# Substitutions in a minibinder for the chaperone NapD

Target, the chaperone NapD: MSAQVIQAEQVQEPPLNILGLVVRCVPDQIGPVRQSICALRGAEIHAEDPAGKLVVTLEQLPGEPPIKAIDQIERISGVVSTSLVYHFCDA

Starting binder: SESIIEIIIKIAIYIFKRIKRRGKKNPEEFVDEIAEVIKKLYLEFAGDSGDEESEEELEELIEKFEEFLKEIIEQEEEQ

Here is the predicted structure of the unmutated complex.
Amino acid sequence: MSAQVIQAEQVQEPPLNILGLVVRCVPDQIGPVRQSICALRGAEIHAEDPAGKLVVTLEQLPGEPPIKAIDQIERISGVVSTSLVYHFCDA
Amino acid sequence: SESIIEIIIKIAIYIFKRIKRRGKKNPEEFVDEIAEVIKKLYLEFAGDSGDEESEEELEELIEKFEEFLKEIIEQEEEQ
């Protein structure tokens, strides 16, 4: 039995890479798509559109390639496409 | 209900706050970088909707955001 009080959130203020994404999904699937995106580490949904567009920021650790995160999101059932609008490297 | 303009402004403010934390304190650089983000976001939304009359709305959006940034910068100086 481990009653450890582990705070695995050391990446609050450090330099991070920020992706600005527009995710398009089938409107009827926006609920499941939202849940799948929220399960991604560092993902935050800032807005949803009834047409099935979601505006997402994804904070990544240095060295993580954007294409891998985009592929991961596009594999979510219901996602039609993902557009990388902005890639900011916070060094 | 939120308009597309309000959504884009929220995202631009979010990105602005993250850039500010990098220690780059050049106000002109912040404004230009965020304006480019606003342009890209708006074109992505407007270009996908099929309406091509969005350039005037883009100019209004950028103008509103510049006014907002001026107010934030002035508040920091007053503080």

All structures and binding outcomes here are computed predictions, not measurements.

## I19V

Is I19V, in the binder's first helix, predicted to raise, lower or preserve binding?

It raises predicted binding and becomes the best design so far. The starting binder has no reliable placement on NapD, whereas V19 rests against target Y86 and F88. Valine is one carbon smaller than isoleucine and may fit more easily beside these rings.

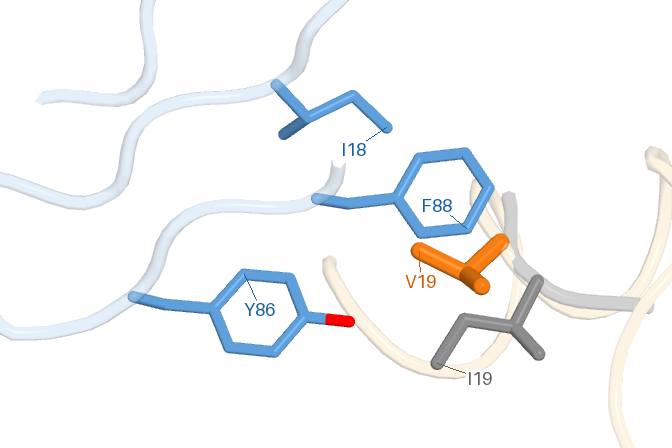
I19V, with the old side chain gray, the new one orange, and target I18, Y86 and F88 blue. These views use one predicted model apiece and draw its polar contacts as dashes; the description keeps to bonds found in a majority of the models.

## R21L and E33T

Are R21L and E33T together likely to hurt the interaction?

Yes, they likely hurt it, and both are dropped. Beforehand, binder R21 has no lasting target contact, while E33, in the second helix, hydrogen-bonds to target Y86. Afterwards, the binder's placement is uncertain. Threonine may be too short for that bond, but neither substitution is tested alone.

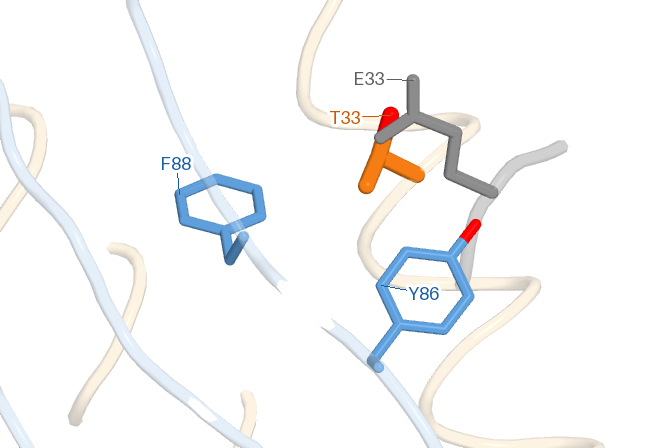
E33T beside target Y86 and F88.

## V19I and V37A

With V19I and V37A swapped in, is the binder expected to hold on any differently?

Not really, and neither is kept. Binder I19 only grazes target L16, while A37, in the second helix, retains valine's contact with target Y86. Binder E33 trades its bond to target Y86 for contact with F88. The smaller alanine may help accommodate isoleucine.

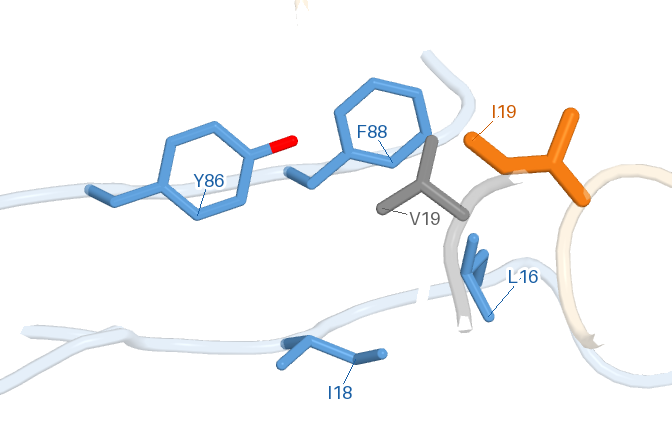
V19I among target L16, I18, Y86 and F88.

## K25I

Does K25I, in the binder loop after the first helix, raise, lower or preserve predicted binding?

It lowers it, so lysine stays. K25 lies against target F88, but with isoleucine no dependable complex emerges. Lysine's flexible chain may cover the ring while leaving its charge in water, which a branched hydrocarbon cannot imitate.

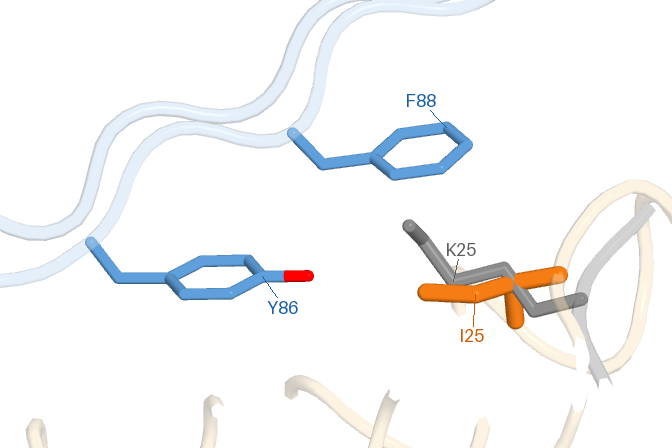
K25I near target Y86 and F88.

## V37A

Is V37A alone likely to harm binding?

No, predicted binding stays about the same, and valine remains. A37 still meets target Y86, but the binder shifts. Its E44 and F45 gain contacts while its Y14, V19 and R22 lose some, perhaps an even trade.

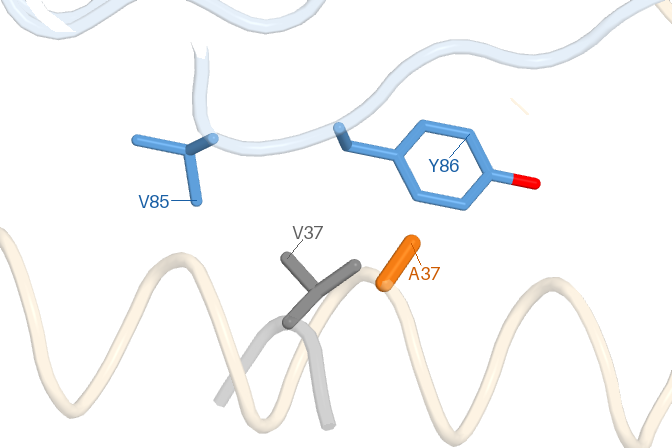
V37A beside target V85 and Y86.

## F45M

If we swap in F45M, in the binder's second helix, does the modelled grip change?

Not appreciably, so phenylalanine stays. F45 touches target V22, K53 and V55. Methionine keeps the latter two and adds a backbone hydrogen bond to K53, while binder E33 loses its bond to target Y86. Either large hydrophobic side chain seems to suit this patch.

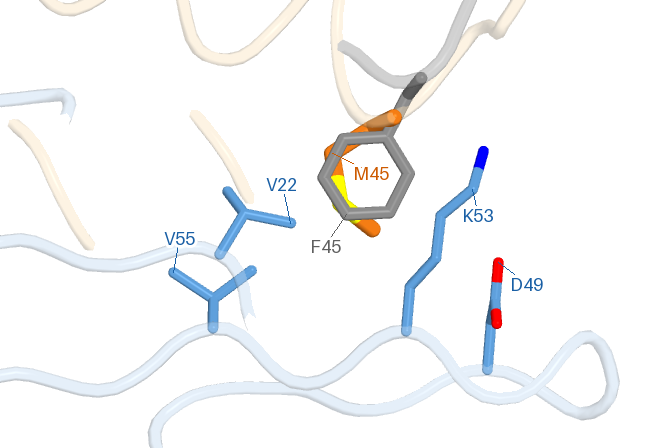
F45M among target V22, D49, K53 and V55.

## K25Y and E44Y

Do K25Y and E44Y raise, lower or preserve predicted binding?

They lower it and are discarded. Beforehand, binder K25 touches target F88, and binder E44, in the second helix, touches target V22 and hydrogen-bonds to S83 and, through backbone, K53. With the tyrosines, no convincing placement remains. Either bulky ring could be responsible.

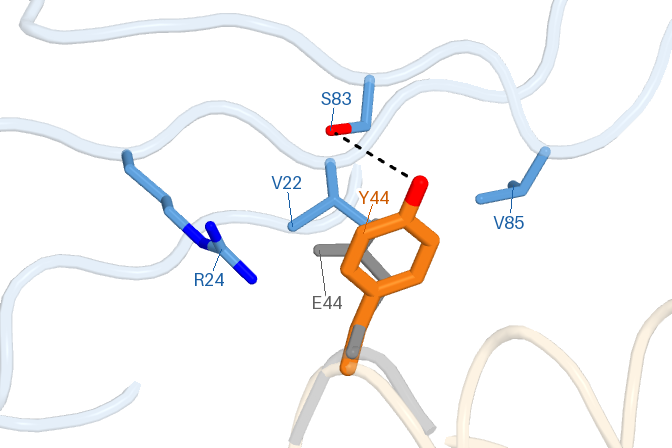
E44Y among target V22, R24, S83 and V85.

## I11V and R21K

Are I11V and R21K, both in the binder's first helix, likely to hurt the interaction?

No, they are predicted to help, and both join the best design so far. V11 keeps isoleucine's contact with target V55 and adds H46, while binder position 21 has no steady partner before or after. A smaller side chain may seat the helix better, though this step cannot separate the substitutions.

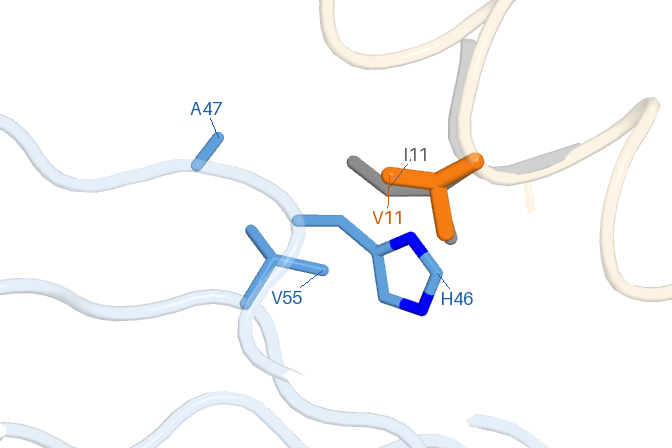
I11V beside target H46, A47 and V55.

## R22S, K25I and K64E

With R22S, K25I and K64E, does the binder hold on any differently?

Yes, its predicted hold weakens, and none is kept. In the first helix, serine retains contact with target L16 but gives up arginine's salt bridge to D90, hydrogen bond to the P14 backbone and contact with F88. Binder I25 only brushes target F88, and binder position 64, in the third helix, stays out of the interface. K25I is a plausible culprit, having already fared worse alone.

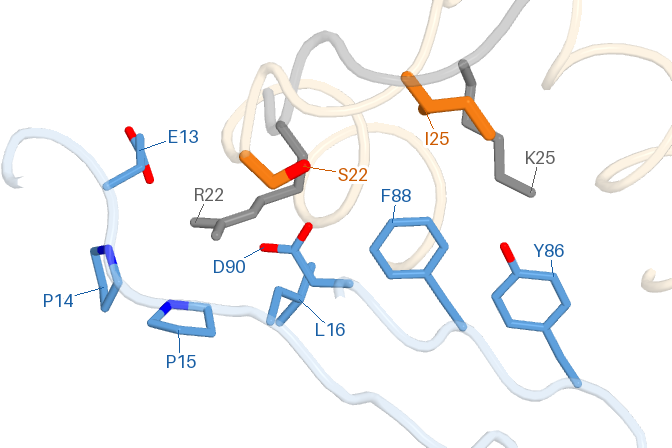
R22S and K25I with target residues including P14, L16, F88 and D90.

## I15L, R22S and F30L

Do I15L, R22S and F30L raise, lower or preserve predicted binding?

They raise it, and all are carried forward. Binder L15, in the first helix, keeps contact with target Y86 and adds T57, while binder position 30 still only skims Y86. S22 again retains just target L16, but binder R18 and V19 now reach L16 too, and binder K24 meets target F88. This packing may offset arginine's lost bonds, though no single substitution can be credited.

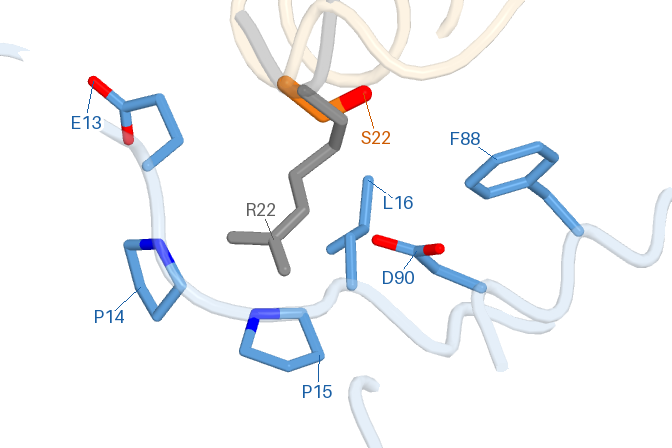
R22S with target residues including P14, L16, F88 and D90.

## K25D

Is K25D likely to hurt the interaction?

Yes, it likely does, and it is dropped. Aspartate loses lysine's contact with target F88, and binder K24 no longer rests on target D90, despite gains for binder Y14 and R18. A short, negative side chain probably covers the ring poorly and may be unwelcome near D90.

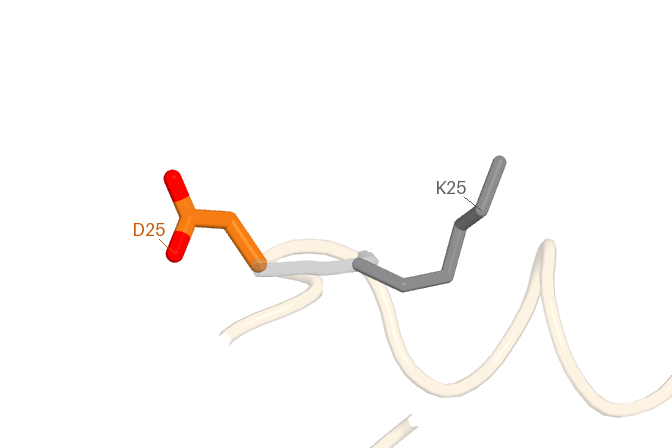
K25D, with the old binder laid onto the new pose and no target residue close enough to draw.

## V19A

If we swap in V19A, does the binder hold on any differently?

Yes, its modelled hold loosens, so valine stays. V19 spans target L16, Y86 and F88, whereas alanine reaches only F88. Binder R18 and S22 also leave target L16. Alanine appears too small to fill this hydrophobic patch.

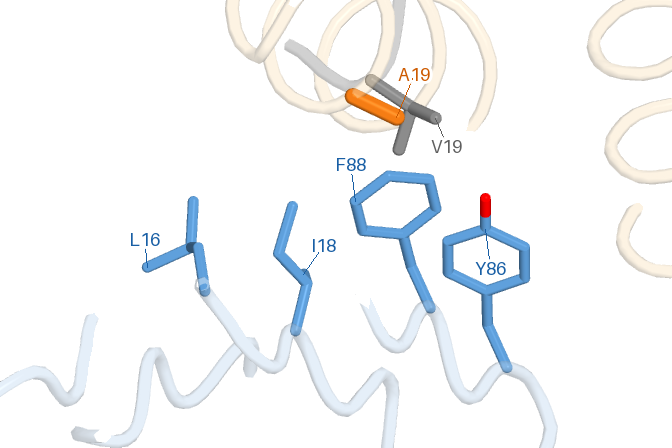
V19A among target L16, I18, Y86 and F88.

## V31I

Does V31I, in the binder's second helix, raise, lower or preserve predicted binding?

It raises it and enters the best design so far. Neither side chain has a lasting target contact, so the contacts do not explain the gain. The extra carbon might improve the binder's own packing.

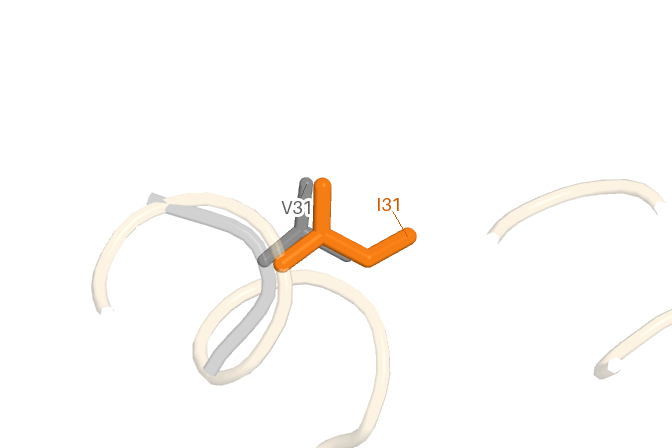
V31I, with no target residue close enough to draw.

## K10R

Is K10R, in the binder's first helix, likely to harm binding?

No, predicted binding is about the same, and lysine remains. Both side chains hydrogen-bond to the backbone of target H46, suggesting that either long, positive donor serves.

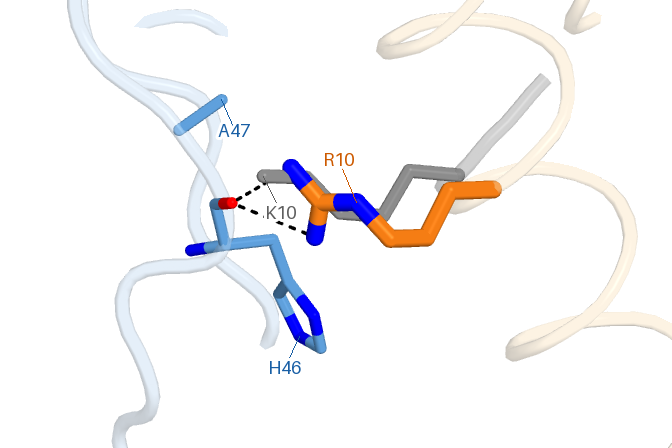
K10R beside target H46 and A47.

## E33Q and E76F

With E33Q and E76F swapped in, does the expected grip change?

Yes, it is predicted to weaken greatly, and both are discarded. Binder Q33 keeps glutamate's hydrogen bond and packing with target Y86, and binder position 76, in the third helix, stays out of the interface. Elsewhere, binder V19, K24 and L41 lose contact with target L16, F88 and V55, respectively. Contacts at the substituted positions do not explain the drop.

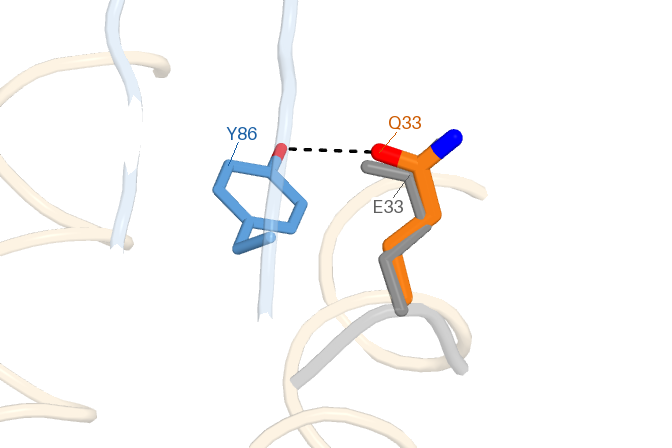
E33Q beside target Y86.

## L15Y

Does L15Y raise, lower or preserve predicted binding?

It lowers it sharply, so leucine stays. Tyrosine still touches target Y86, but binder V19 loses that ring and binder V11 trades target V55 for H46. The larger, more polar side chain may disturb how the first helix sits.

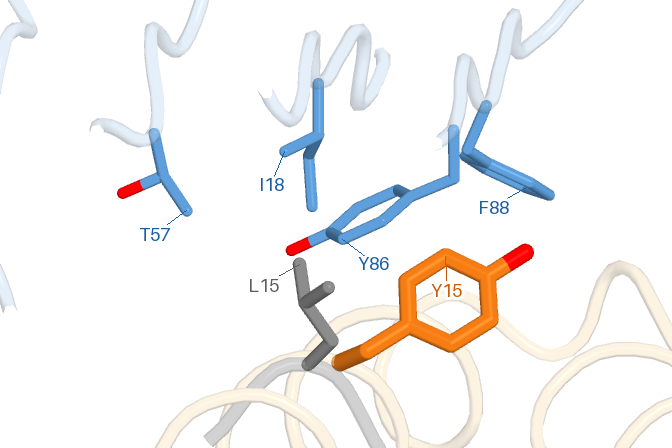
L15Y among target I18, T57, Y86 and F88.

## E33Q and I34L

Are E33Q and I34L likely to hurt the interaction?

Yes, the predicted damage is large, and neither is kept. Binder Q33 again preserves the contacts with target Y86, and neighbouring position 34 has no steady target partner either way. Binder V19 and K24 again lose target L16 and F88. Both steps containing E33Q fare far worse, hinting that the charge matters, but E33Q is never tested alone.

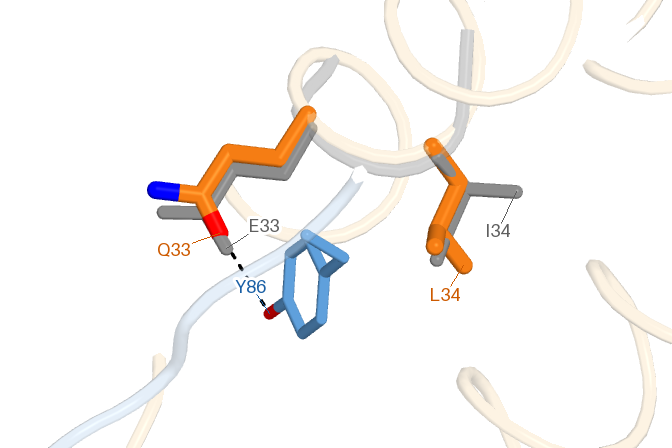
E33Q and I34L near target Y86.

## Y14T

If we swap in Y14T, in the first helix, does the binder hold on any differently?

Yes, its computed hold is far weaker, and tyrosine stays. Y14 hydrogen-bonds to target E44 and lies against target H46 and T57. Threonine keeps none of this, and binder K10 loses its bond to the H46 backbone. Threonine also has a hydroxyl, but apparently lacks the ring's reach and surface.

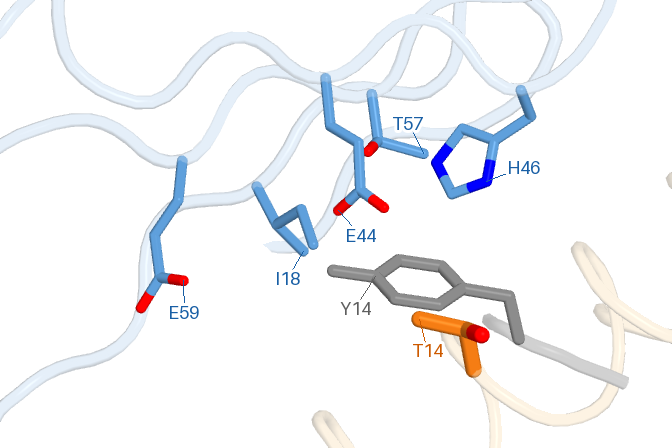
Y14T among target I18, E44, H46, T57 and E59.

## The resulting design

The best design overall carries I11V, I15L, V31I, F30L, I19V, R21K and R22S. It is predicted to bind far better than the start, with a confidently modelled interface.

Final binder: SESIIEIIIKVAIYLFKRVKKSGKKNPEELIDEIAEVIKKLYLEFAGDSGDEESEEELEELIEKFEEFLKEIIEQEEEQ

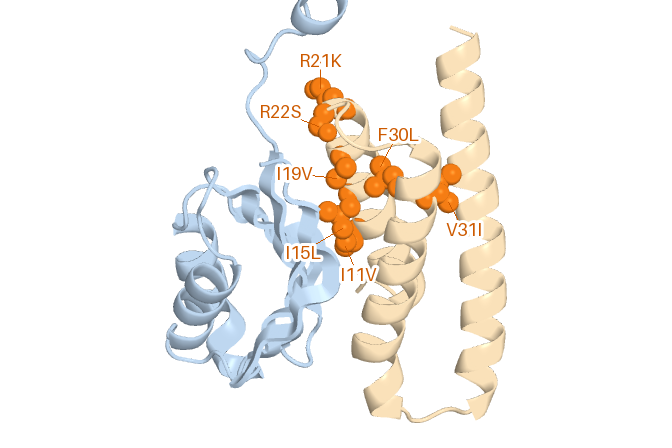
The whole final complex, with the target pale blue, the binder pale orange and side chains that differ from the start as orange spheres.

## What does NapD want from a binder?

The predictions favor moderately sized hydrophobic side chains against the target's strands, especially around L16, Y86 and F88. On the binder, that means valine at 19 and leucine at 15, with valine or alanine at 37. Near target V55, they favor binder V11 and L41, with phenylalanine or methionine at 45.

Around this packing, they favor polar side chains with reach. Binder Y14 spans target E44, H46 and T57, lysine or arginine at binder position 10 meets the H46 backbone, binder K25 covers target F88, and binder E33 bonds to target Y86. In the final model, binder R18, K24 and E44 form salt bridges with target E59, D90 and R24, respectively.

The predictions argue against alanine at binder position 19, tyrosine at 15, threonine at 14, and isoleucine or aspartate at 25. Replacing binder E33 or E44 also looks risky, although that evidence comes only from paired substitutions.